Biochemist: The target is an FeS cluster biogenesis domain-containing protein from Bacillales: MKMNVEQAAALWYKEQMELAEGDALRVFVRLGGCGSVHPGLSLGITKETPRNAGLQQEVEGITFFMEEDNLWYVGDKELRISFDSQYEEISMQVV

The starting minibinder is: QISREDMKIIVEIMLDVLENNEGDSPEELAEIILEELPQHFDDELIDFLRGMVRSLVRNIKRNYPDYEDQKEYVSDVKKRYQ

Predicted structure:
């Protein structure tokens, strides 16, 4: 399993959430939405200090991480976080 | 491994249990949810589901430490899911 955060997505979060170098974002599984993996589940993201990280990547000085007990959502695939400049929105997918 | 129909049932049970139970730990809520599942799953799948449900409940309680905010979130999800 791997994490792939686009530079544009990291920059968007850095500006929108006013993040500093060394700040971290937790990616987690939530109820609701139209997730690509399981109906009724989707991914959320929030500013939080790393704890129990099982998957992580640093991009633009920001650490994106997912805790070990959430990794079942990704399985042996890739967690991809991208930015769609046309709609100015983040996409989080398991591919 | 888990069918789309079964996942939908699991999510519906989770929403109902979260809406009607205040103050229970993620571990306690997970066991209540597991008790209401259809009983056709083998022991290995039940162990997986226990871990999955616990992680989901933990995420919800971390994001919504105020139970009234948690109830609002659960209510909103139920409306959209139904």
């Amino acid at each position: 399993m791997k994490m792939n955060v686009e530079q544009a997505a990291a920059l968007w979060y850095k500006e929108q959430m006013e993040l500093a170098e060394g700040d971290a974002l937790r990616v987690f599984v939530r109820l609701g939405g139209c997730g690509s993996v399981h109906p009724g589940l989707s991914l959320g993201i929030t500013k939080e200090t790393p704890r129990n990280a099982g998957l992580q990547q640093e991009v633009e000085g920001i650490t994106f991480f997912m805790e070990e007990d959430n990794l079942w959502y990704v399985g042996d695939k890739e967690l991809r976080i991208s930015f769609d400049s046309q709609y100015e929105e983040i996409s989080m997918q398991v591919v | 491994q888990i069918s789309r129909e079964d996942m939908k049932i699991i999510v519906e049970i989770m929403l109902d249990v979260l809406e009607n139970n205040e103050g229970d730990s993620p571990e306690e809520l997970a066991e209540i949810i597991l008790e209401e599942l259809p009983q056709h799953f083998d022991d290995e799948l039940i162990d997986f589901l226990r871990g999955m449900v616990r992680s989901l409940v933990r995420n919800i309680k971390r994001n919504y430490p105020d139970y009234e905010d948690q109830k609002e979130y659960v209510s909103d999800v139920k409306k959209r899911y139904q």

Structural biologist: Every structure and every effect on binding here is a computational judgement, not a measurement.

Biochemist: If the binder acquires N59T, which way does binding move?

Structural biologist: Asn59 rests against target Phe28 and hydrogen-bonds to Asn70 and the Val29 backbone. Predicted binding moves downward, so the starting design remains the incumbent, the best so far and the base for the next mutant. Threonine keeps Phe28 and Asn70 but loses the backbone bond, probably for lack of reach.

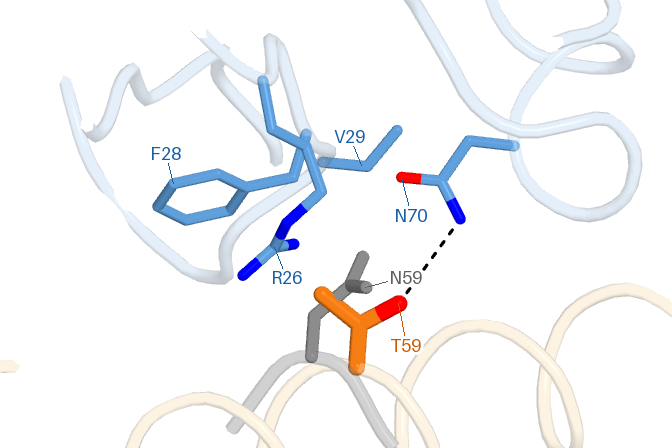
N59T beside target Arg26, Phe28, Val29 and Asn70, with the old side chain gray, the new orange and target residues blue. These views use one predicted model apiece and draw its polar contacts as dashes; the text counts only contacts that most of the models share.

Biochemist: Do R4Q and N59Q make a better binder?

Structural biologist: Arg4 touches target Pro39, while Asn59 holds Phe28, Val29 and Asn70. No, a far worse one is predicted. Gln4 keeps Pro39, but Gln59 trades all three partners for a hydrogen bond to target Arg26. I suspect the longer amide, though neither swap is isolated.

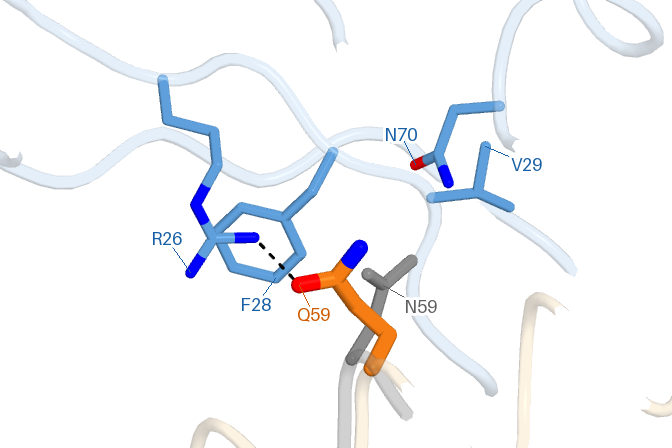
N59Q with target Arg26, Phe28, Val29 and Asn70.

Biochemist: Is M52I with N59Q affinity-enhancing, affinity-reducing or neutral?

Structural biologist: Met52 lies against target Trp72, and Asn59 has those same three partners. Strongly affinity-reducing, by prediction. Ile52 still meets Trp72, but Gln59 again turns to Arg26, and binder Ser55 loses its bond to Trp72. The repetition suggests that glutamine fits poorly here.

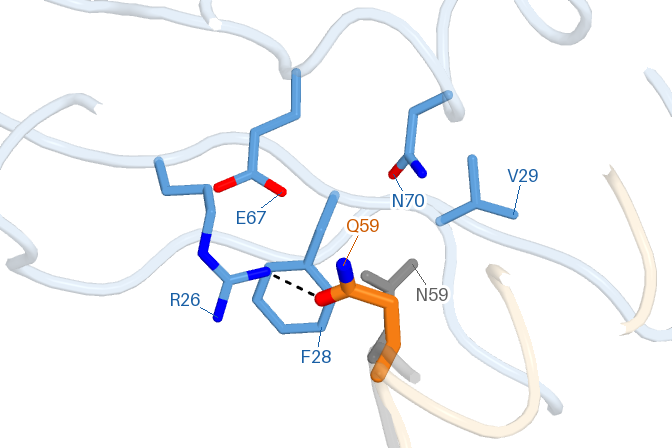
N59Q with target Arg26, Phe28, Val29, Glu67 and Asn70.

Biochemist: Is complex formation favoured by F48L plus S55E?

Structural biologist: Phe48 touches target Trp72, and Ser55 hydrogen-bonds to Trp72 and the Asp69 backbone. Formation is computed to be heavily disfavoured, with no reliable bound arrangement. Glutamate may crowd and repel Asp69, but the lost phenyl ring could also matter.

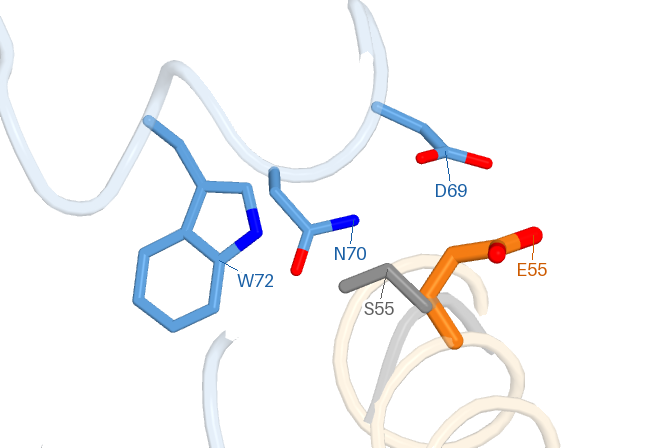
S55E near target Asp69, Asn70 and Trp72.

Biochemist: Where would Y73W send binding?

Structural biologist: Tyr73, on helix 4, leans on target Leu31 and hydrogen-bonds to its backbone. Downward, the prediction says. Tryptophan still touches Leu31, but that bond goes, as does binder Val77's contact with Leu31. The tyrosine hydroxyl seems more useful than a larger ring.

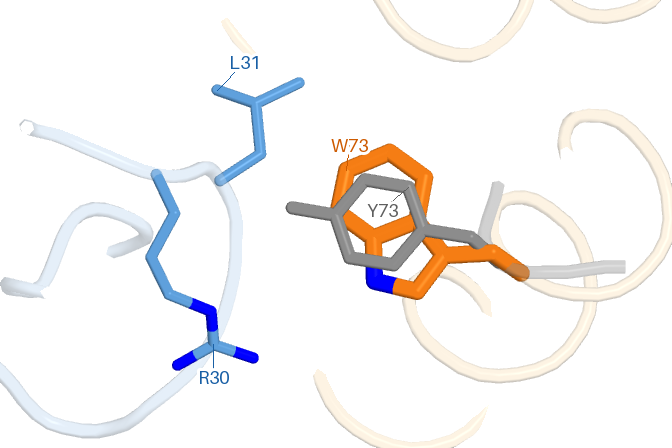
Y73W beside target Arg30 and Leu31.

Biochemist: Do M7L and M52Y improve the binder?

Structural biologist: Met7, on helix 1, contacts target His38, Pro39 and Leu41, and Met52 contacts Trp72. No, predicted binding is much worse. This mutant cannot be placed with confidence, so contacts cannot tell us which swap is responsible.

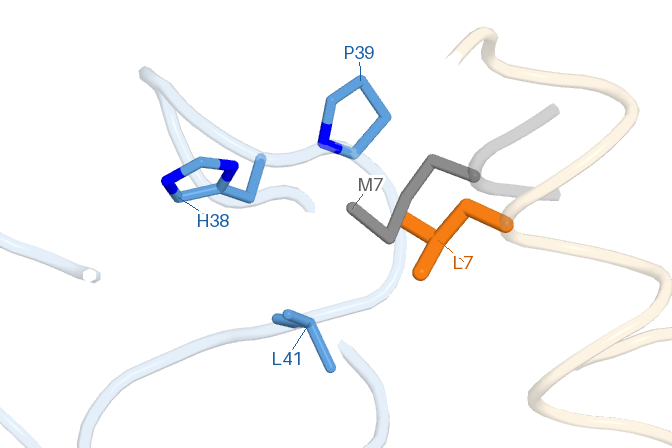
M7L with target His38, Pro39 and Leu41.

Biochemist: How would you classify M14I with L45E?

Structural biologist: Met14 touches target Leu31, while Leu45 has no steady partner. Affinity-enhancing, as modelled, so both swaps enter the incumbent. Ile14 only grazes Leu31, Glu45 makes no lasting contact, and binder Val11 gains target Gly40. Helix 1 may settle better, or glutamate may suit an exposed site; neither swap can claim the credit alone.

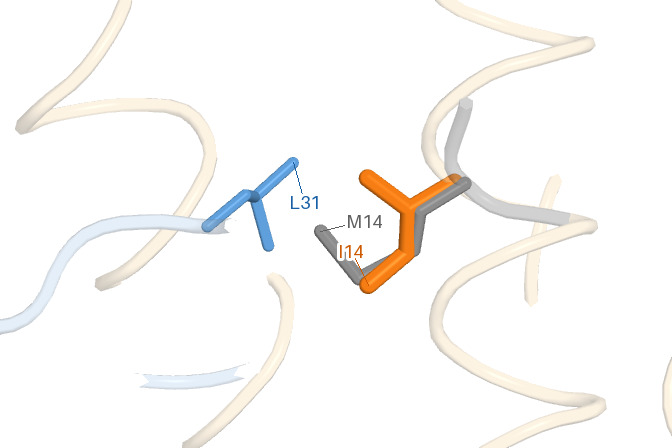
M14I beside target Leu31.

Biochemist: Do L56Y and N59L favour or disfavour the complex?

Structural biologist: Leu56 nestles among target Val29, Leu31, Leu41 and Trp72, while Asn59 bonds to Val29 and Asn70. They are predicted to disfavour it greatly, and no trustworthy pose emerges. Tyrosine may overfill that hydrophobic patch, and a leucine side chain cannot make asparagine's hydrogen bonds.

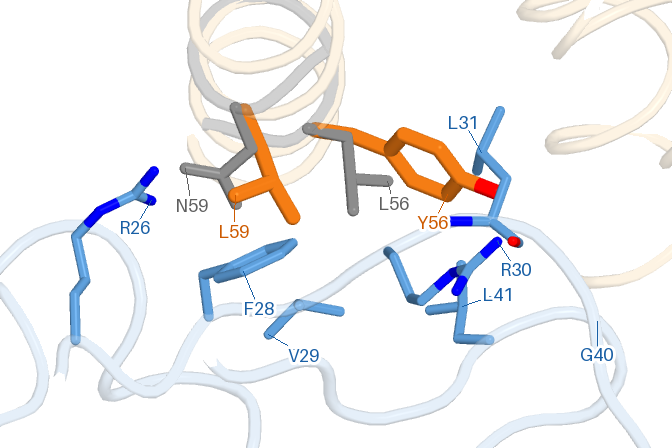
L56Y and N59L laid onto the earlier design's pose, near target Phe28, Val29, Leu31 and Leu41.

Biochemist: Suppose the incumbent acquires S55M and R62V. Which way does binding go?

Structural biologist: Ser55 bonds to target Asp69 and Trp72; Arg62 forms salt bridges with target Glu48 and Glu67. Sharply downward, by prediction, with the docking left uncertain. Methionine may be too bulky for serine's place, and valine cannot form salt bridges.

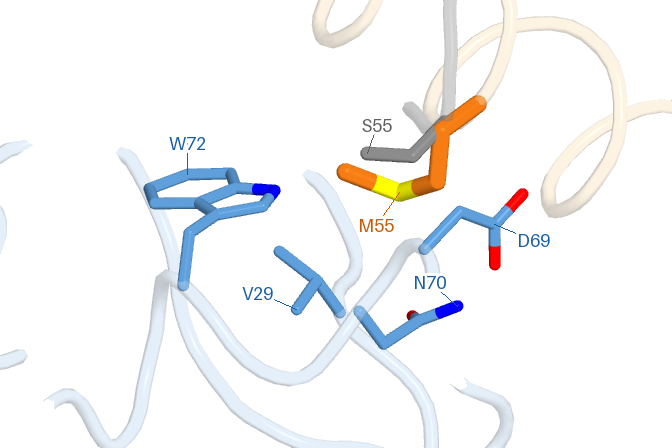
S55M with target Val29, Asp69, Asn70 and Trp72.

Biochemist: Does S55R alone make a better binder?

Structural biologist: Ser55 sits against target Asp69, bonding to its backbone and to Trp72. No, the expected binding is far worse, without a dependable pose. Arginine might seem a good match for aspartate, but this spot apparently needs something small.

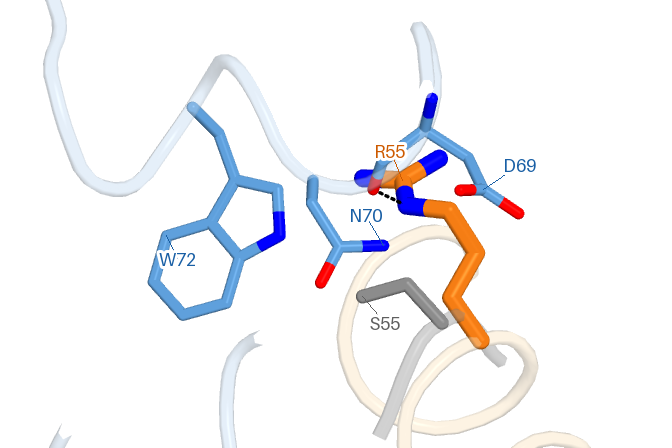
S55R near target Asp69, Asn70 and Trp72.

Biochemist: Is M7K enhancing, reducing or neutral?

Structural biologist: Met7 touches target His38, Pro39 and Leu41. Neutral for predicted affinity, so it is not kept. Lysine retains Pro39 and hydrogen-bonds to the target's Val37 backbone, perhaps offsetting the lost packing.

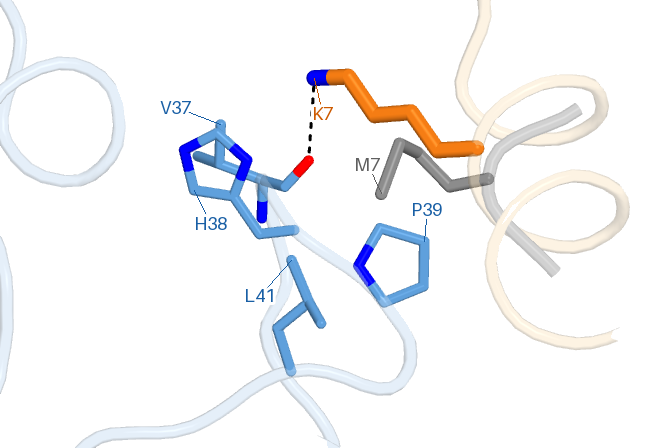
M7K with target Val37, His38, Pro39 and Leu41.

Biochemist: Does M7L by itself favour complex formation?

Structural biologist: It replaces the same methionine, against target His38, Pro39 and Leu41. Computed formation is essentially unaffected, and Met7 stays. Leucine preserves all three contacts. That points to M52Y as the trouble in the earlier pair, although the incumbent has since changed.

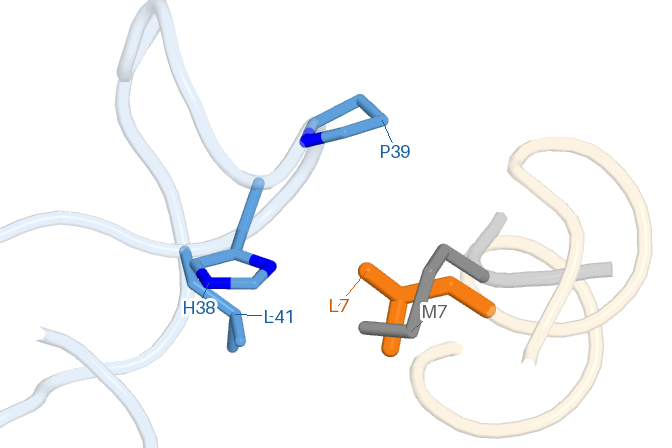
M7L beside target His38, Pro39 and Leu41.

Biochemist: With R4Y and L56F, would binding rise or fall?

Structural biologist: Arg4 meets target Pro39, and Leu56 meets Val29, Leu31, Leu41 and Trp72. It is predicted to fall steeply, leaving no credible placement. A ring at position 56 may again be too large, though both such mutants carry a second swap.

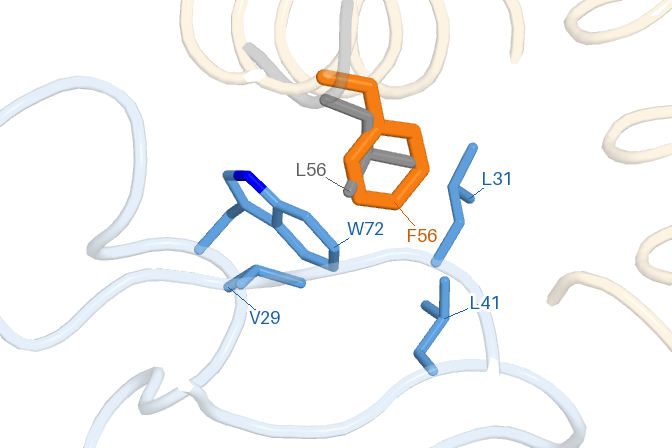
L56F among target Val29, Leu31, Leu41 and Trp72.

Biochemist: Is the binder better with M52P?

Structural biologist: Met52, within helix 3, rests on target Trp72. No, it is modelled as worse. Proline still touches Trp72, but binder Phe48 no longer does, and helix 1 loses contacts with target Pro39 and Gly40. Lacking a backbone amide hydrogen, proline probably distorts its helix.

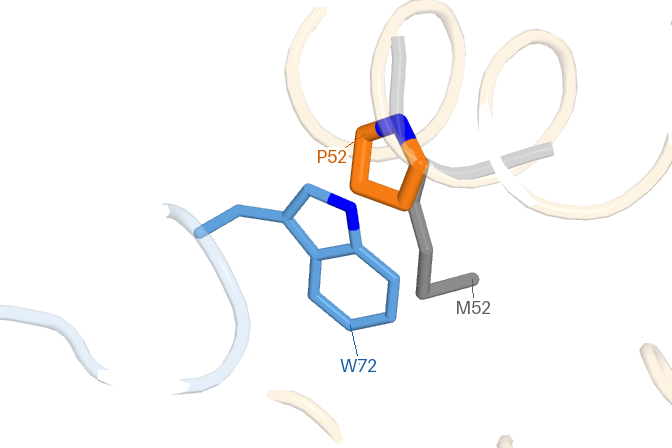
M52P beside target Trp72.

Biochemist: Which class does G51K fall into?

Structural biologist: Gly51, also in helix 3, has no consistent target contact. Affinity-enhancing, by prediction, and it joins the incumbent. Lys51 lies against target Trp72, while binder Phe48, Met52 and Leu56 gain target His38, Leu41 and Arg30, respectively. Some contacts go, including Ser55's bond to the Asp69 backbone. Lysine's long hydrocarbon stem plausibly suits the indole ring, and it may steady the helix better than glycine.

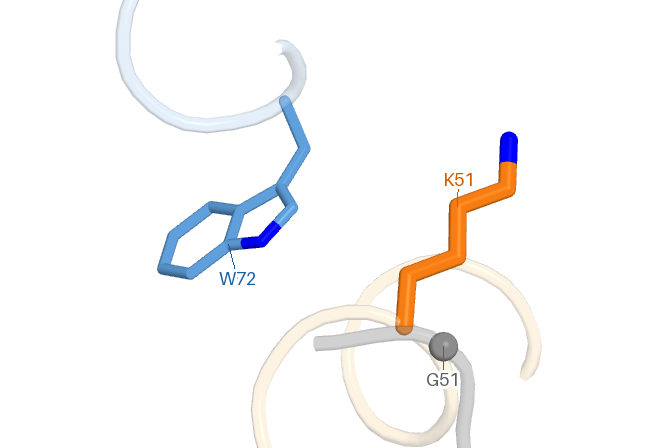
G51K beside target Trp72.

Biochemist: Is the complex favoured or disfavoured by R62H?

Structural biologist: Arg62 pairs with target Glu48 and Glu67 but also presses against the positively charged Arg26. Neither, according to the prediction, so arginine stays. Histidine touches and hydrogen-bonds to Glu48. Relief from repulsion may balance the lost salt bridges.

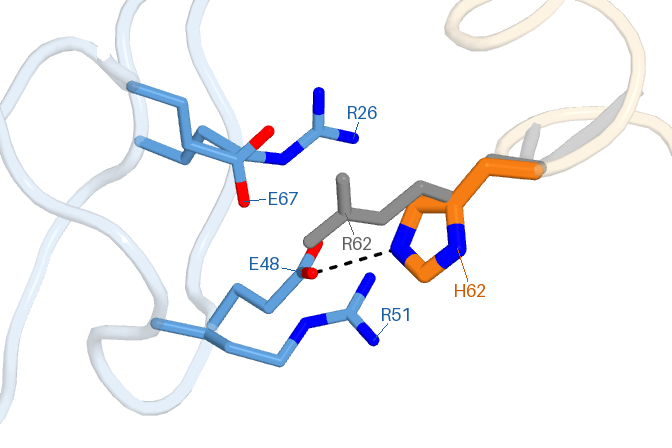
R62H with target Arg26, Glu48, Arg51 and Glu67.

Biochemist: If the incumbent takes on K8I, where does binding move?

Structural biologist: Lys8, on helix 1, only brushes target Pro39. Upward, as computed, and the swap is kept. Ile8 finds no steady partner, while binder Arg4 and Met7 lose Pro39 and Leu15 loses target Leu31. The contacts don't explain this gain.

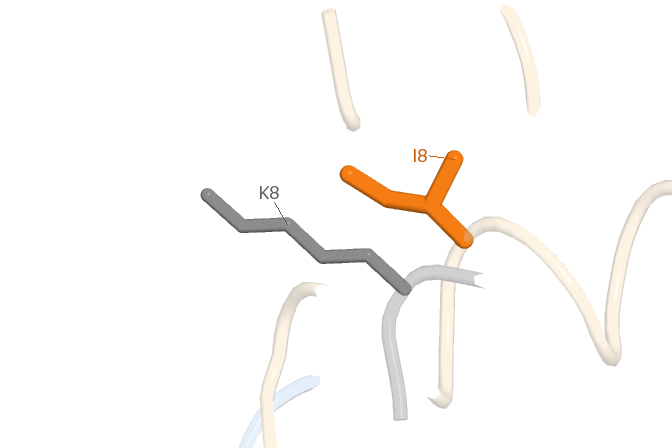
K8I, with the old binder laid onto the new pose and no target residue near enough to draw.

Biochemist: Does N63D make a better binder?

Structural biologist: Asn63 hydrogen-bonds to target Arg26 and touches Phe28. No, a worse one is predicted, so Asn63 stays. Aspartate keeps Phe28 and forms a salt bridge with Arg26, but lies near target Glu48. That repulsion, or the cost of stripping water from a charge, may outweigh the bridge.

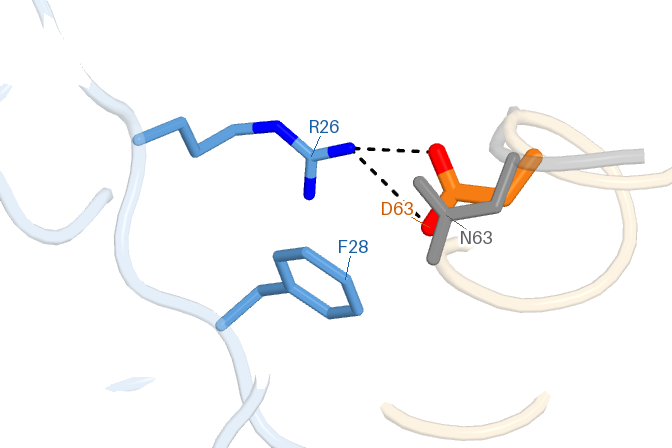
N63D beside target Arg26 and Phe28.

Biochemist: Which design is best overall?

Structural biologist: The one carrying K8I, M14I, L45E and G51K. Its interface is confidently modelled, and its predicted binding is far better than the starting design's: QISREDMIIIVEIILDVLENNEGDSPEELAEIILEELPQHFDDEEIDFLRKMVRSLVRNIKRNYPDYEDQKEYVSDVKKRYQ

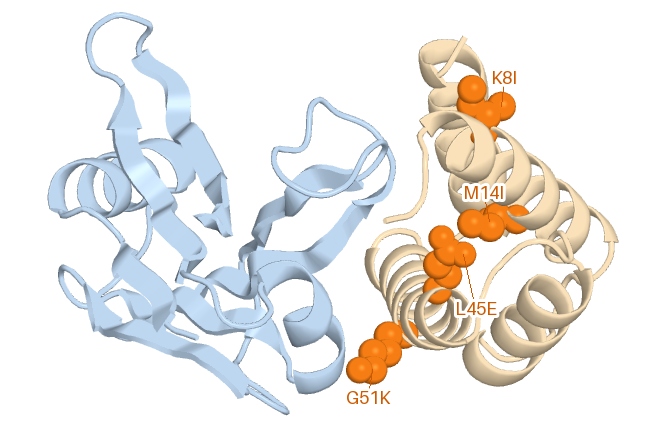
The whole final complex, with the target pale blue, the binder pale orange and side chains that differ from the start as orange spheres.

Biochemist: So what does this target want from a binder?

Structural biologist: The predictions favour an interface built around helix 3. That means a small hydrogen-bonding serine at 55 beside target Trp72, and asparagine at 59 to reach both target Asn70 and the Val29 backbone. Leucine seems to suit 56, against target Val29, Leu31 and Leu41, though that evidence comes from paired swaps. Binder Phe48, Lys51 and Met52 supply hydrocarbon surface around Trp72, while Tyr73 offers a ring and a hydroxyl to target Leu31. Position 63 prefers the neutral amide to aspartate.

There is more freedom at 7, which accepts leucine or lysine, and at 62, which accepts histidine. Gains can also come from outside the contact surface, as with Ile8. The predictions argue against large side chains at 55, threonine or glutamine at 59, proline at 52 and tryptophan at 73, and less certainly against aromatic rings at 52 or 56.